# Substitutions in a minibinder against ribosomal protein S8

The target is ribosomal protein S8 from Alveolata.

Target sequence: MQHACEMVVALLRTKALEQRTVYTPLSVQILDLLTREGYIRGFRVEGIKIRILLKQYQGAPVIRNVRVVSKPSRDIWLLPHELKHRTRFNTGLWIMQTPVGVISHRDCIEMGVGGKVLFAVNNGYQHWC

Starting binder: GDSEERVLALFEAMKNSKSGEVVEMAKHAEKLVAGGDEELKKKLAKVDGKKVKKKLKKMSADEAFNFIMKVGSAVDDDEDVEAVIEAHQ

Predicted starting complex, target first:
């Protein structure tokens, strides 16, 4: 699980317009969220692989910063109020693994669902909440 | 035929994994093969399901996932799958 997140994170840091990864249910859920939040153009499951269509803005990748929060030896689990407090100035996206799926920190707060913080992404505007 | 038997052995090995993600990857591939993806079937038949089974029995859920991720990448890229299986710890 942790290694799948790290692999997806590495793919998103690339300057290429397309990348491929092995299909996993977790990867699809992460990519679905990233598509909805506007960080990638989309993705397509092709056999046992996923083709990811990456996104650029003004010649640079839309995803400027990626931070892996949970590690194999240390998981970060947050209740909704803890998540709200920690992200109150954040303009990016915290990607949460929850019982209802992989969703944003904002959705977790709205739904009242806690979960595991997988990683965070932003487009370089994190400081300006 | 022979390809079908090898692929079924691989899917069975993966479905008995401690990793739920690996089980779902097997089900996904199984649906593709059942749907008539003969190219995928031939590629997967190159994988020695017995060796995969032996390795998976010794692995935690996380180890199983990482191992199958590497095997899957090698299969689709027409790389030396046997070398990947033998190299993984």
């Amino acid at each position: 699980m942790q290694h799948a997140c790290e692999m997806v994170v590495a793919l998103l840091r690339t300057k290429a317009l397309e990348q491929r990864t092995v299909y996993t249910p977790l990867s699809v859920q992460i990519l679905d969220l990233l598509t909805r939040e506007g960080y990638i153009r989309g993705f397509r499951v092709e056999g046992i692989k996923i083709r990811i269509l990456l996104k650029q803005y003004q010649g640079a990748p839309v995803i400027r910063n990626v931070r892996v929060v949970s590690k194999p030896s240390r998981d970060i689990w947050l209740l909704p109020h803890e998540l709200k407090h920690r992200t109150r100035f954040n303009t990016g996206l915290w990607i949460m693994q929850t019982p209802v799926g992989v969703i944003s920190h904002r959705d977790c707060i709205e739904m009242g669902v806690g979960g595991k913080v997988l990683f965070a992404v932003n487009n370089g505007y994190q400081h300006w909440c | 035929g022979d390809s079908e038997e090898r692929v079924l052995a691989l899917f069975e090995a993966m479905k008995n994994s401690k990793s739920g993600e690996v089980v779902e990857m097997a089900k996904h591939a199984e649906k593709l093969v059942a749907g008539g993806d003969e190219e995928l079937k031939k590629k997967l038949a190159k994988v020695d399901g017995k060796k995969v089974k032996k390795k998976l029995k010794k692995m935690s859920a996380d180890e199983a996932f990482n191992f199958i991720m590497k095997v899957g990448s090698a299969v689709d890229d027409d790389e030396d799958v046997e070398a990947v299986i033998e190299a993984h710890q």

All structures and binding outcomes here are computed predictions, not measurements.

## Design 1: A29M

Does A29M make the binder stick better to the target?

Prediction: No, it makes binding worse. Binder Ala29, in helix 2, only grazes target Ile48. The methionine variant cannot be placed reliably, perhaps because a longer side chain has no room. The starting binder remains the incumbent, the best design so far.

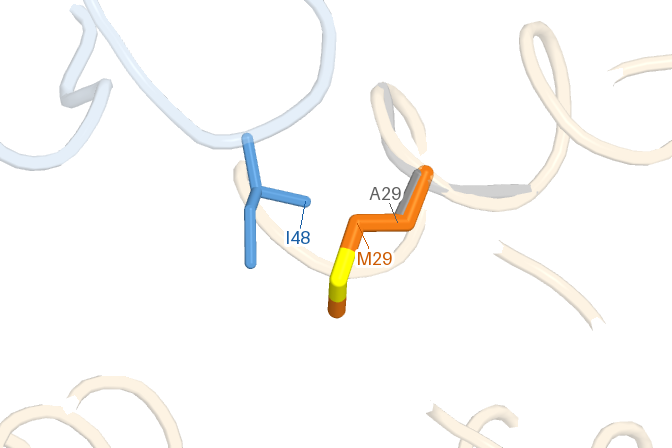
A29M beside target Ile48, with the old side chain gray, the new one orange and the target blue. Throughout, dashed lines are the polar contacts of just the one model drawn; the text follows the consensus of the predictions, so the two can differ.

## Design 2: E21A and E24R

Is the E21A/E24R variant worth pursuing?

Prediction: No, it binds worse. Both helix 2 glutamates rest against target Pro25, and binder Glu21 hydrogen-bonds to the backbone of target Leu26. An alanine side chain cannot make that bond, and arginine reverses a charge, so either could be responsible.

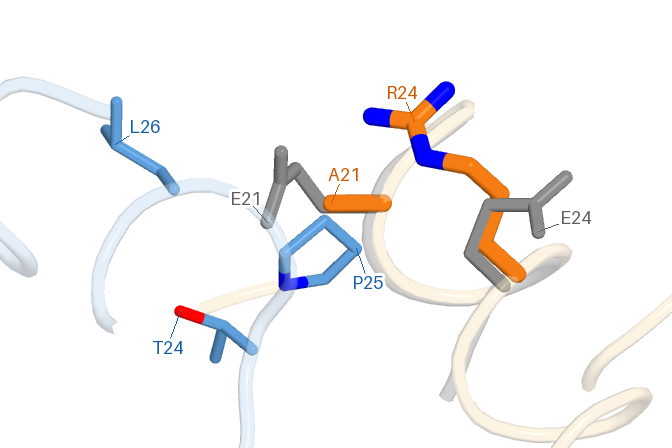
E21A and E24R overlaid on the incumbent's pose, near target Thr24, Pro25 and Leu26.

## Design 3: E21K

Is the binder worse than the incumbent after E21K?

Prediction: Yes, it binds worse. Lysine cannot accept a hydrogen bond, so it probably forfeits the link to target Leu26, although the new contacts are uncertain.

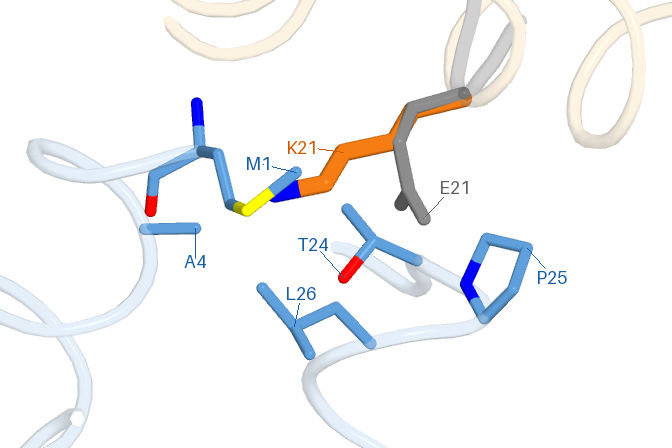
E21K overlaid on the incumbent's pose, near target Thr24, Pro25 and Leu26.

## Design 4: H28M, F65Y and G72A

Would H28M, F65Y and G72A hurt the binder's grip?

Prediction: Yes, they would weaken it. Binder His28 lies against target Tyr23 and hydrogen-bonds to the Gly47 backbone, a bond methionine is unlikely to replace. In helix 5, binder Phe65 meets target Ala4 and Thr24, while binder Gly72 skims the surface. Without a dependable model of the variant, the blame cannot be divided.

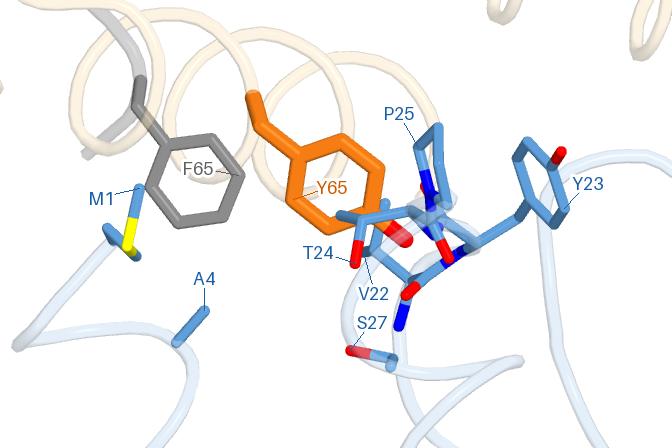
F65Y overlaid on the incumbent's pose, with target residues including Ala4 and Thr24.

## Design 5: N66D

Is N66D tolerated without loss of affinity?

Prediction: Yes, affinity is about the same. Binder Asn66, in helix 5, packs against and hydrogen-bonds to target His3, whereas aspartate hardly reaches it. That bond therefore seems to contribute little. The incumbent keeps Asn66.

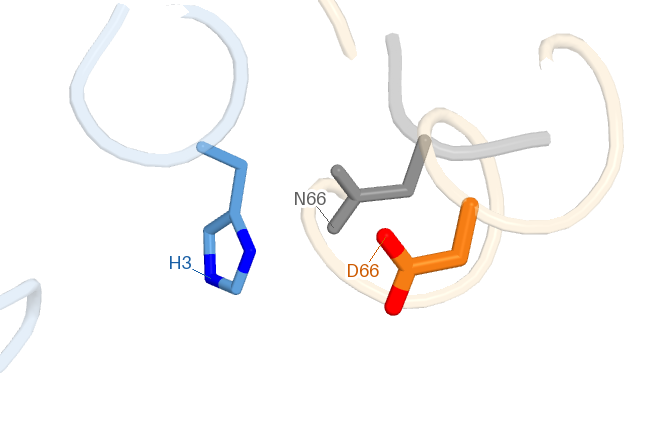
N66D beside target His3.

## Design 6: E24D

Is there any binding benefit from E24D?

Prediction: None, it is a liability. Binder Glu24 leans on target Pro25. Aspartate keeps the charge but is one carbon shorter, suggesting that reach matters, though its placement is unresolved.

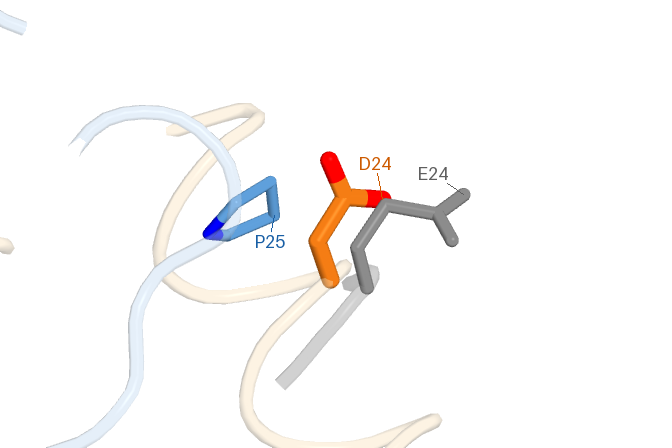
E24D beside target Pro25.

## Design 7: L40K and M69L

Do L40K and M69L help the binder stick?

Prediction: No, binding gets worse. Binder Leu40, in helix 3, covers target Ile48, and binder Met69, in helix 5, spans target Met7, Val22 and Thr24. Lysine brings charge to a hydrophobic contact, and branched leucine may fit less well than flexible methionine.

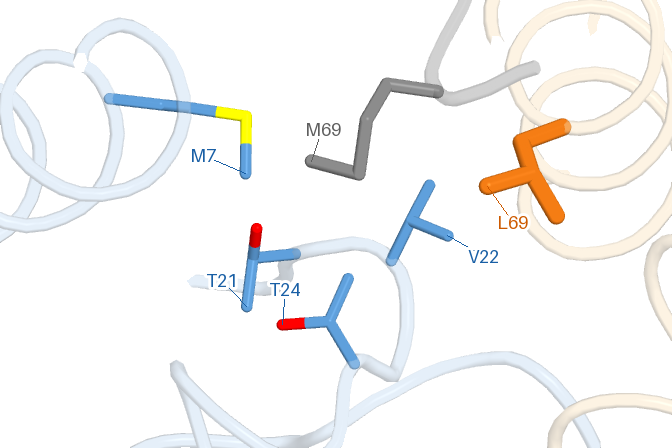
M69L overlaid on the incumbent's pose, near target Met7, Val22 and Thr24.

## Design 8: E21D and F65L

Is the E21D/F65L variant worth pursuing for binding?

Prediction: Yes, it binds far better. Binder Asp21 stays against target Pro25 but hydrogen-bonds to target Gln2 instead of Leu26. Binder Leu65 also meets Gln2, giving up phenylalanine's contacts with target Ala4 and Thr24, while binder Met69 trades target Val22 for Ala4. The smaller side chains may let the surfaces settle together, but neither is tested alone. Both enter the new incumbent.

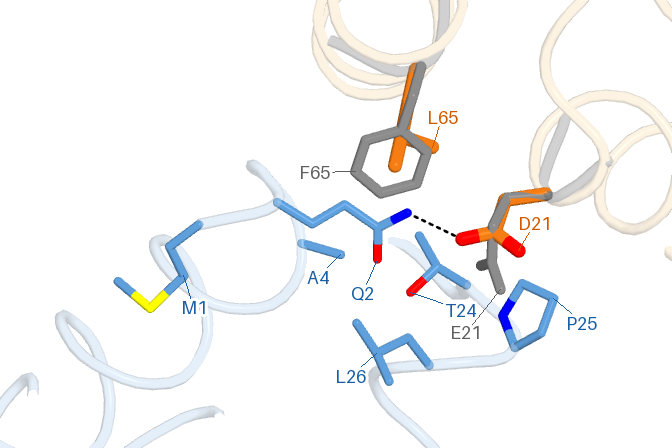
E21D and F65L near target Gln2, Ala4, Thr24, Pro25 and Leu26.

## Design 9: D21Y and M69I

Do D21Y and M69I leave the binder worse than the incumbent?

Prediction: Yes, it binds far worse, with no clear docking arrangement. Bulky tyrosine may disrupt binder Asp21's bond to target Gln2. Isoleucine may lack the reach that lets binder Met69 touch target His3, Ala4, Met7 and Thr24.

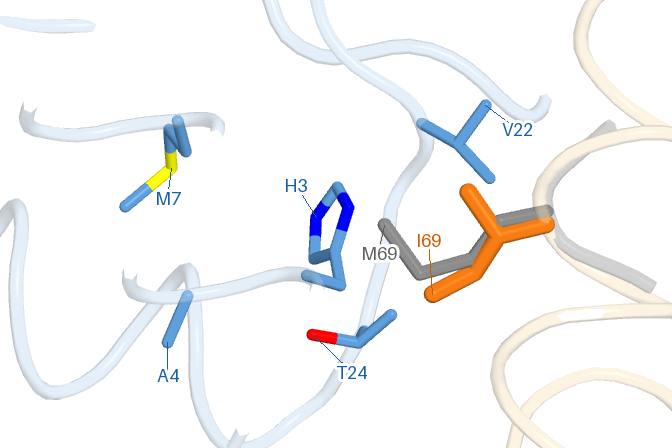
M69I among target His3, Ala4, Met7, Val22 and Thr24.

## Design 10: D21N, M25N and D62A

Would D21N, M25N and D62A loosen the binder's hold?

Prediction: Yes, greatly. Binder Asp21 and Asp62 hydrogen-bond to target Gln2 and His3 respectively, and binder Met25 rests on target Thr24. Removing the charges or making position 25 short and polar could each be costly.

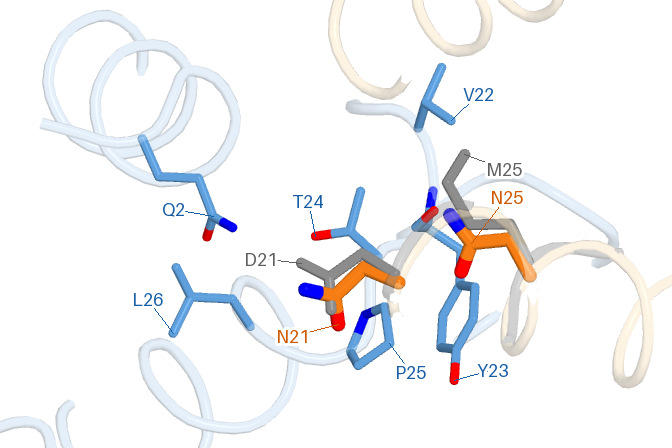
D21N and M25N overlaid on the incumbent's pose, near target Gln2, Thr24 and Pro25.

## Design 11: L32I and L65F

Are L32I and L65F tolerated without loss of affinity?

Prediction: No, much affinity is lost. Binder Ile32 keeps leucine's contact with target Gly47, but the restored Phe65 leaves target Gln2 for His3, Ala4 and Thr24. Binder Met69 shifts from target Ala4 back to Val22, and binder Asp21 loses target Pro25. This partial reversal of Design 8 points toward position 65, although L32I may contribute.

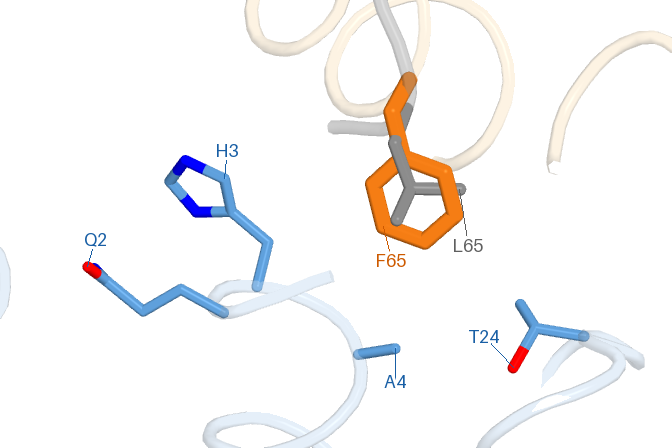
L65F near target Gln2, His3, Ala4 and Thr24.

## Design 12: L40I, G72A and V75R

Does binding gain anything from L40I, G72A and V75R?

Prediction: No, the combination is a major liability. Binder Leu40 and Val75 both press on target Ile48, which binder Gly72 brushes. Reshaping this hydrophobic cluster and adding a large charged residue plausibly spoils it, but the new contacts are unknown.

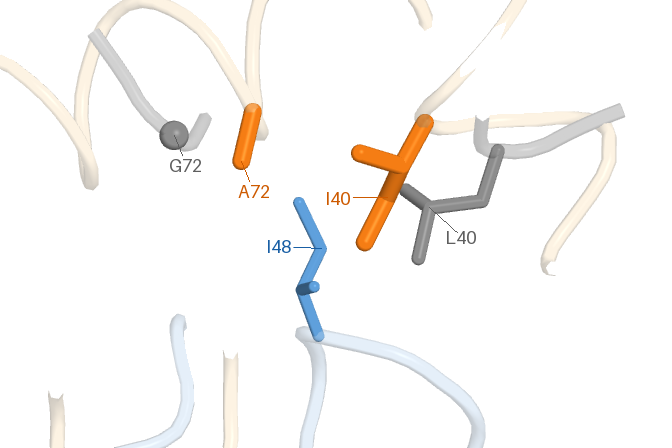
G72A and L40I overlaid on the incumbent's pose, beside target Ile48.

## Design 13: N66R

Does N66R make the binder stick better?

Prediction: Yes, it improves binding. Arginine lies against target His3, as asparagine does, and binder Asp62 gains a hydrogen bond to the His3 backbone. The long, positive side chain may help position Asp62, one helical turn away. The incumbent now carries Asp21, Leu65 and Arg66.

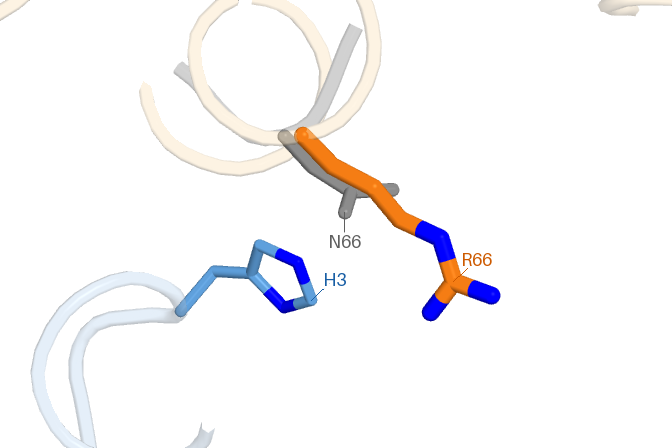
N66R beside target His3.

## Design 14: S73N and D76W

Is the S73N/D76W variant worth taking further?

Prediction: No, it binds far worse. Binder Asp76, in helix 5, forms salt bridges with target Arg20 and Lys49, while binder Ser73 makes only glancing contact. Bulky, neutral tryptophan cannot keep those bridges, making it the likelier cause.

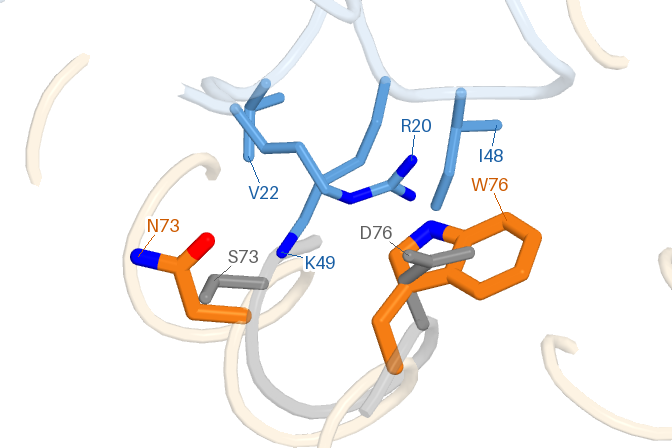
D76W and S73N overlaid on the incumbent's pose, near target Arg20, Val22, Ile48 and Lys49.

## Design 15: S73K and D76E

Is binding poorer than the incumbent's after S73K and D76E?

Prediction: Yes, it is poorer. Binder Glu76 touches target Ile48 and Lys49 but loses the salt bridges, and binder Lys73 only grazes target Val22. Contacts with target Gln2 and the His3 backbone also disappear. Glutamate may be too long, or the added lysine may repel this positive patch.

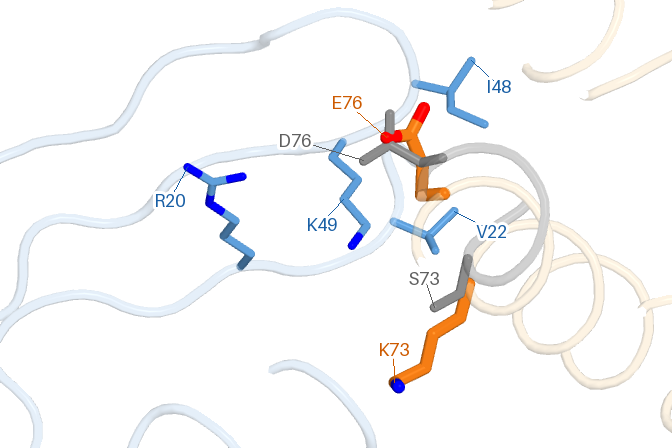
D76E and S73K near target Arg20, Val22, Ile48 and Lys49.

## Design 16: D62L, S73E and D76S

Would D62L, S73E and D76S hurt the binder's grip?

Prediction: Yes, they would weaken it. Binder Glu73 gains packing against target Val22, but binder Ser76 makes no salt bridges and Leu62 loses the bond to target His3. Contacts with target Gln2 go too. Moving the acid to position 73 apparently does not offset these losses.

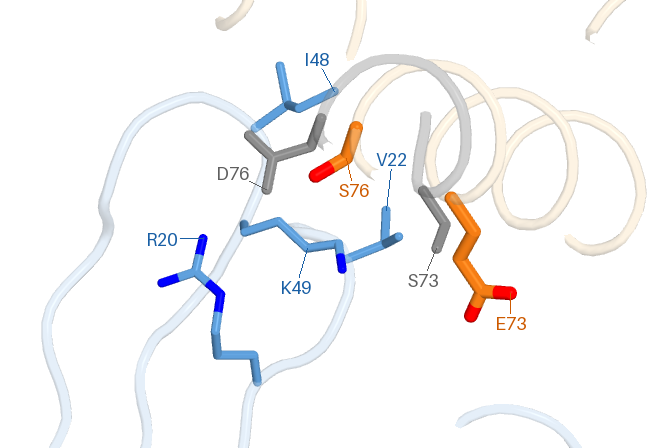
D76S and S73E near target Arg20, Val22, Ile48 and Lys49.

## Design 17: L32Y

Can the binder take L32Y without losing affinity?

Prediction: No, affinity falls sharply. Binder Leu32, in helix 2, sits against target Gly47. Glycine allows a close approach that may leave no space for an aromatic ring, and the variant finds no convincing fit.

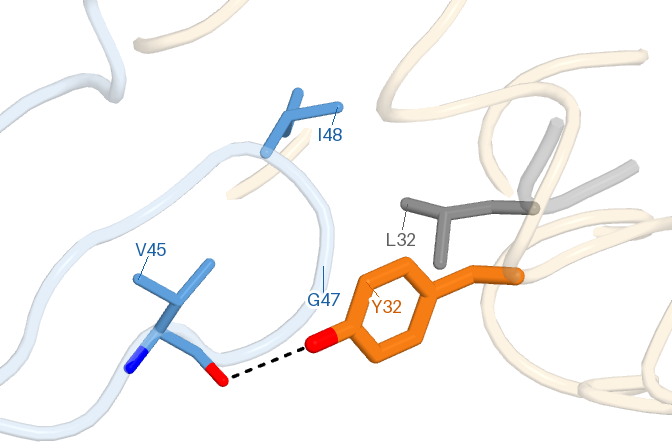
L32Y near target Val45, Gly47 and Ile48.

## Design 18: D21N and H28Y

Is there any binding benefit from D21N with H28Y?

Prediction: None, the pair is a serious liability. Asparagine removes the charge facing target Gln2. Tyrosine may be too large to reproduce binder His28's fit against target Tyr23 and its bond to the Gly47 backbone. Their effects cannot be separated.

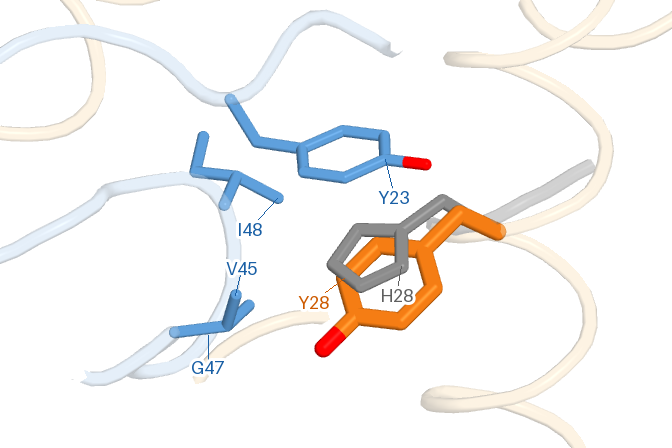
H28Y overlaid on the incumbent's pose, near target Tyr23, Val45, Gly47 and Ile48.

## Design 19: S3A, D21E and G72A

Do S3A, D21E and G72A make the binder stick better?

Prediction: Yes, they improve binding. Binder Glu21 exchanges aspartate's bond to target Gln2 for hydrogen bonds to target Thr24 and the Leu26 backbone. Binder Ala72 settles against target Val22, which glycine only brushes, and binder Met69 regains Val22. Binder position 3, in helix 1, has no lasting target contact before or after.

Tighter packing and the new bonds are both plausible causes. G72A also appears in the weaker Designs 4 and 12, so its own value is uncertain. All three substitutions are kept.

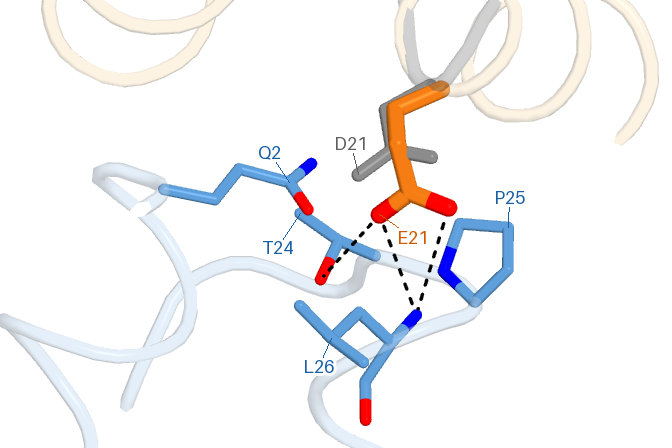
D21E near target Gln2, Thr24, Pro25 and Leu26.

## The final binder

Design 19 is the best overall and is predicted to bind far better than the start. It carries S3A, F65L, N66R and G72A, with position 21 back at glutamate.

Final sequence: GDAEERVLALFEAMKNSKSGEVVEMAKHAEKLVAGGDEELKKKLAKVDGKKVKKKLKKMSADEALRFIMKVASAVDDDEDVEAVIEAHQ

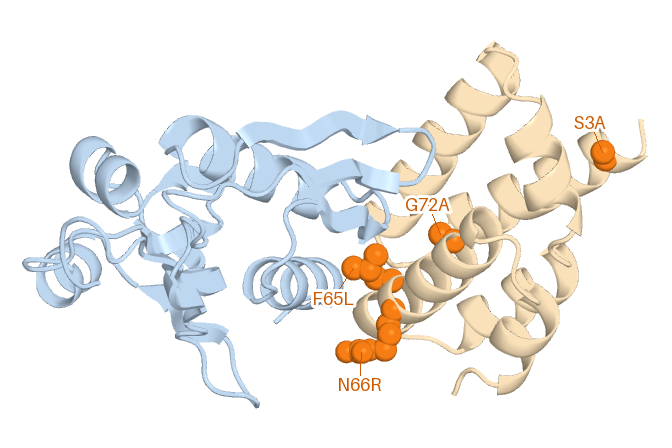
The final complex, with the target pale blue, the binder pale orange and side chains that differ from the start as orange spheres.

## What this target wants

The predictions favor an interface carried by binder helices 2 and 5. On helix 2, they favor an acid at position 21 for hydrogen bonding, with Glu24 and Met25 covering target Pro25 and Thr24. Binder His28 suits target Tyr23 and the Gly47 backbone, while binder Leu32 and helix 3's Leu40 supply aliphatic packing at target Gly47 and Ile48.

On helix 5, they favor Leu65 at target Gln2, Arg66 at target His3, and flexible Met69 and small Ala72 around target Val22. Binder Asp76 pairs with target Arg20 and Lys49, supported by binder Asp77 at Lys49. Of the gains, only N66R is shown in isolation.

The predictions argue against extra bulk at binder positions 29 and 32, lysine at 21 and a shorter acid at 24. With less certainty, because the substitutions come in groups, they also disfavor phenylalanine at 65, positive charge beside target Ile48, and replacing binder His28, Met69 or Asp76.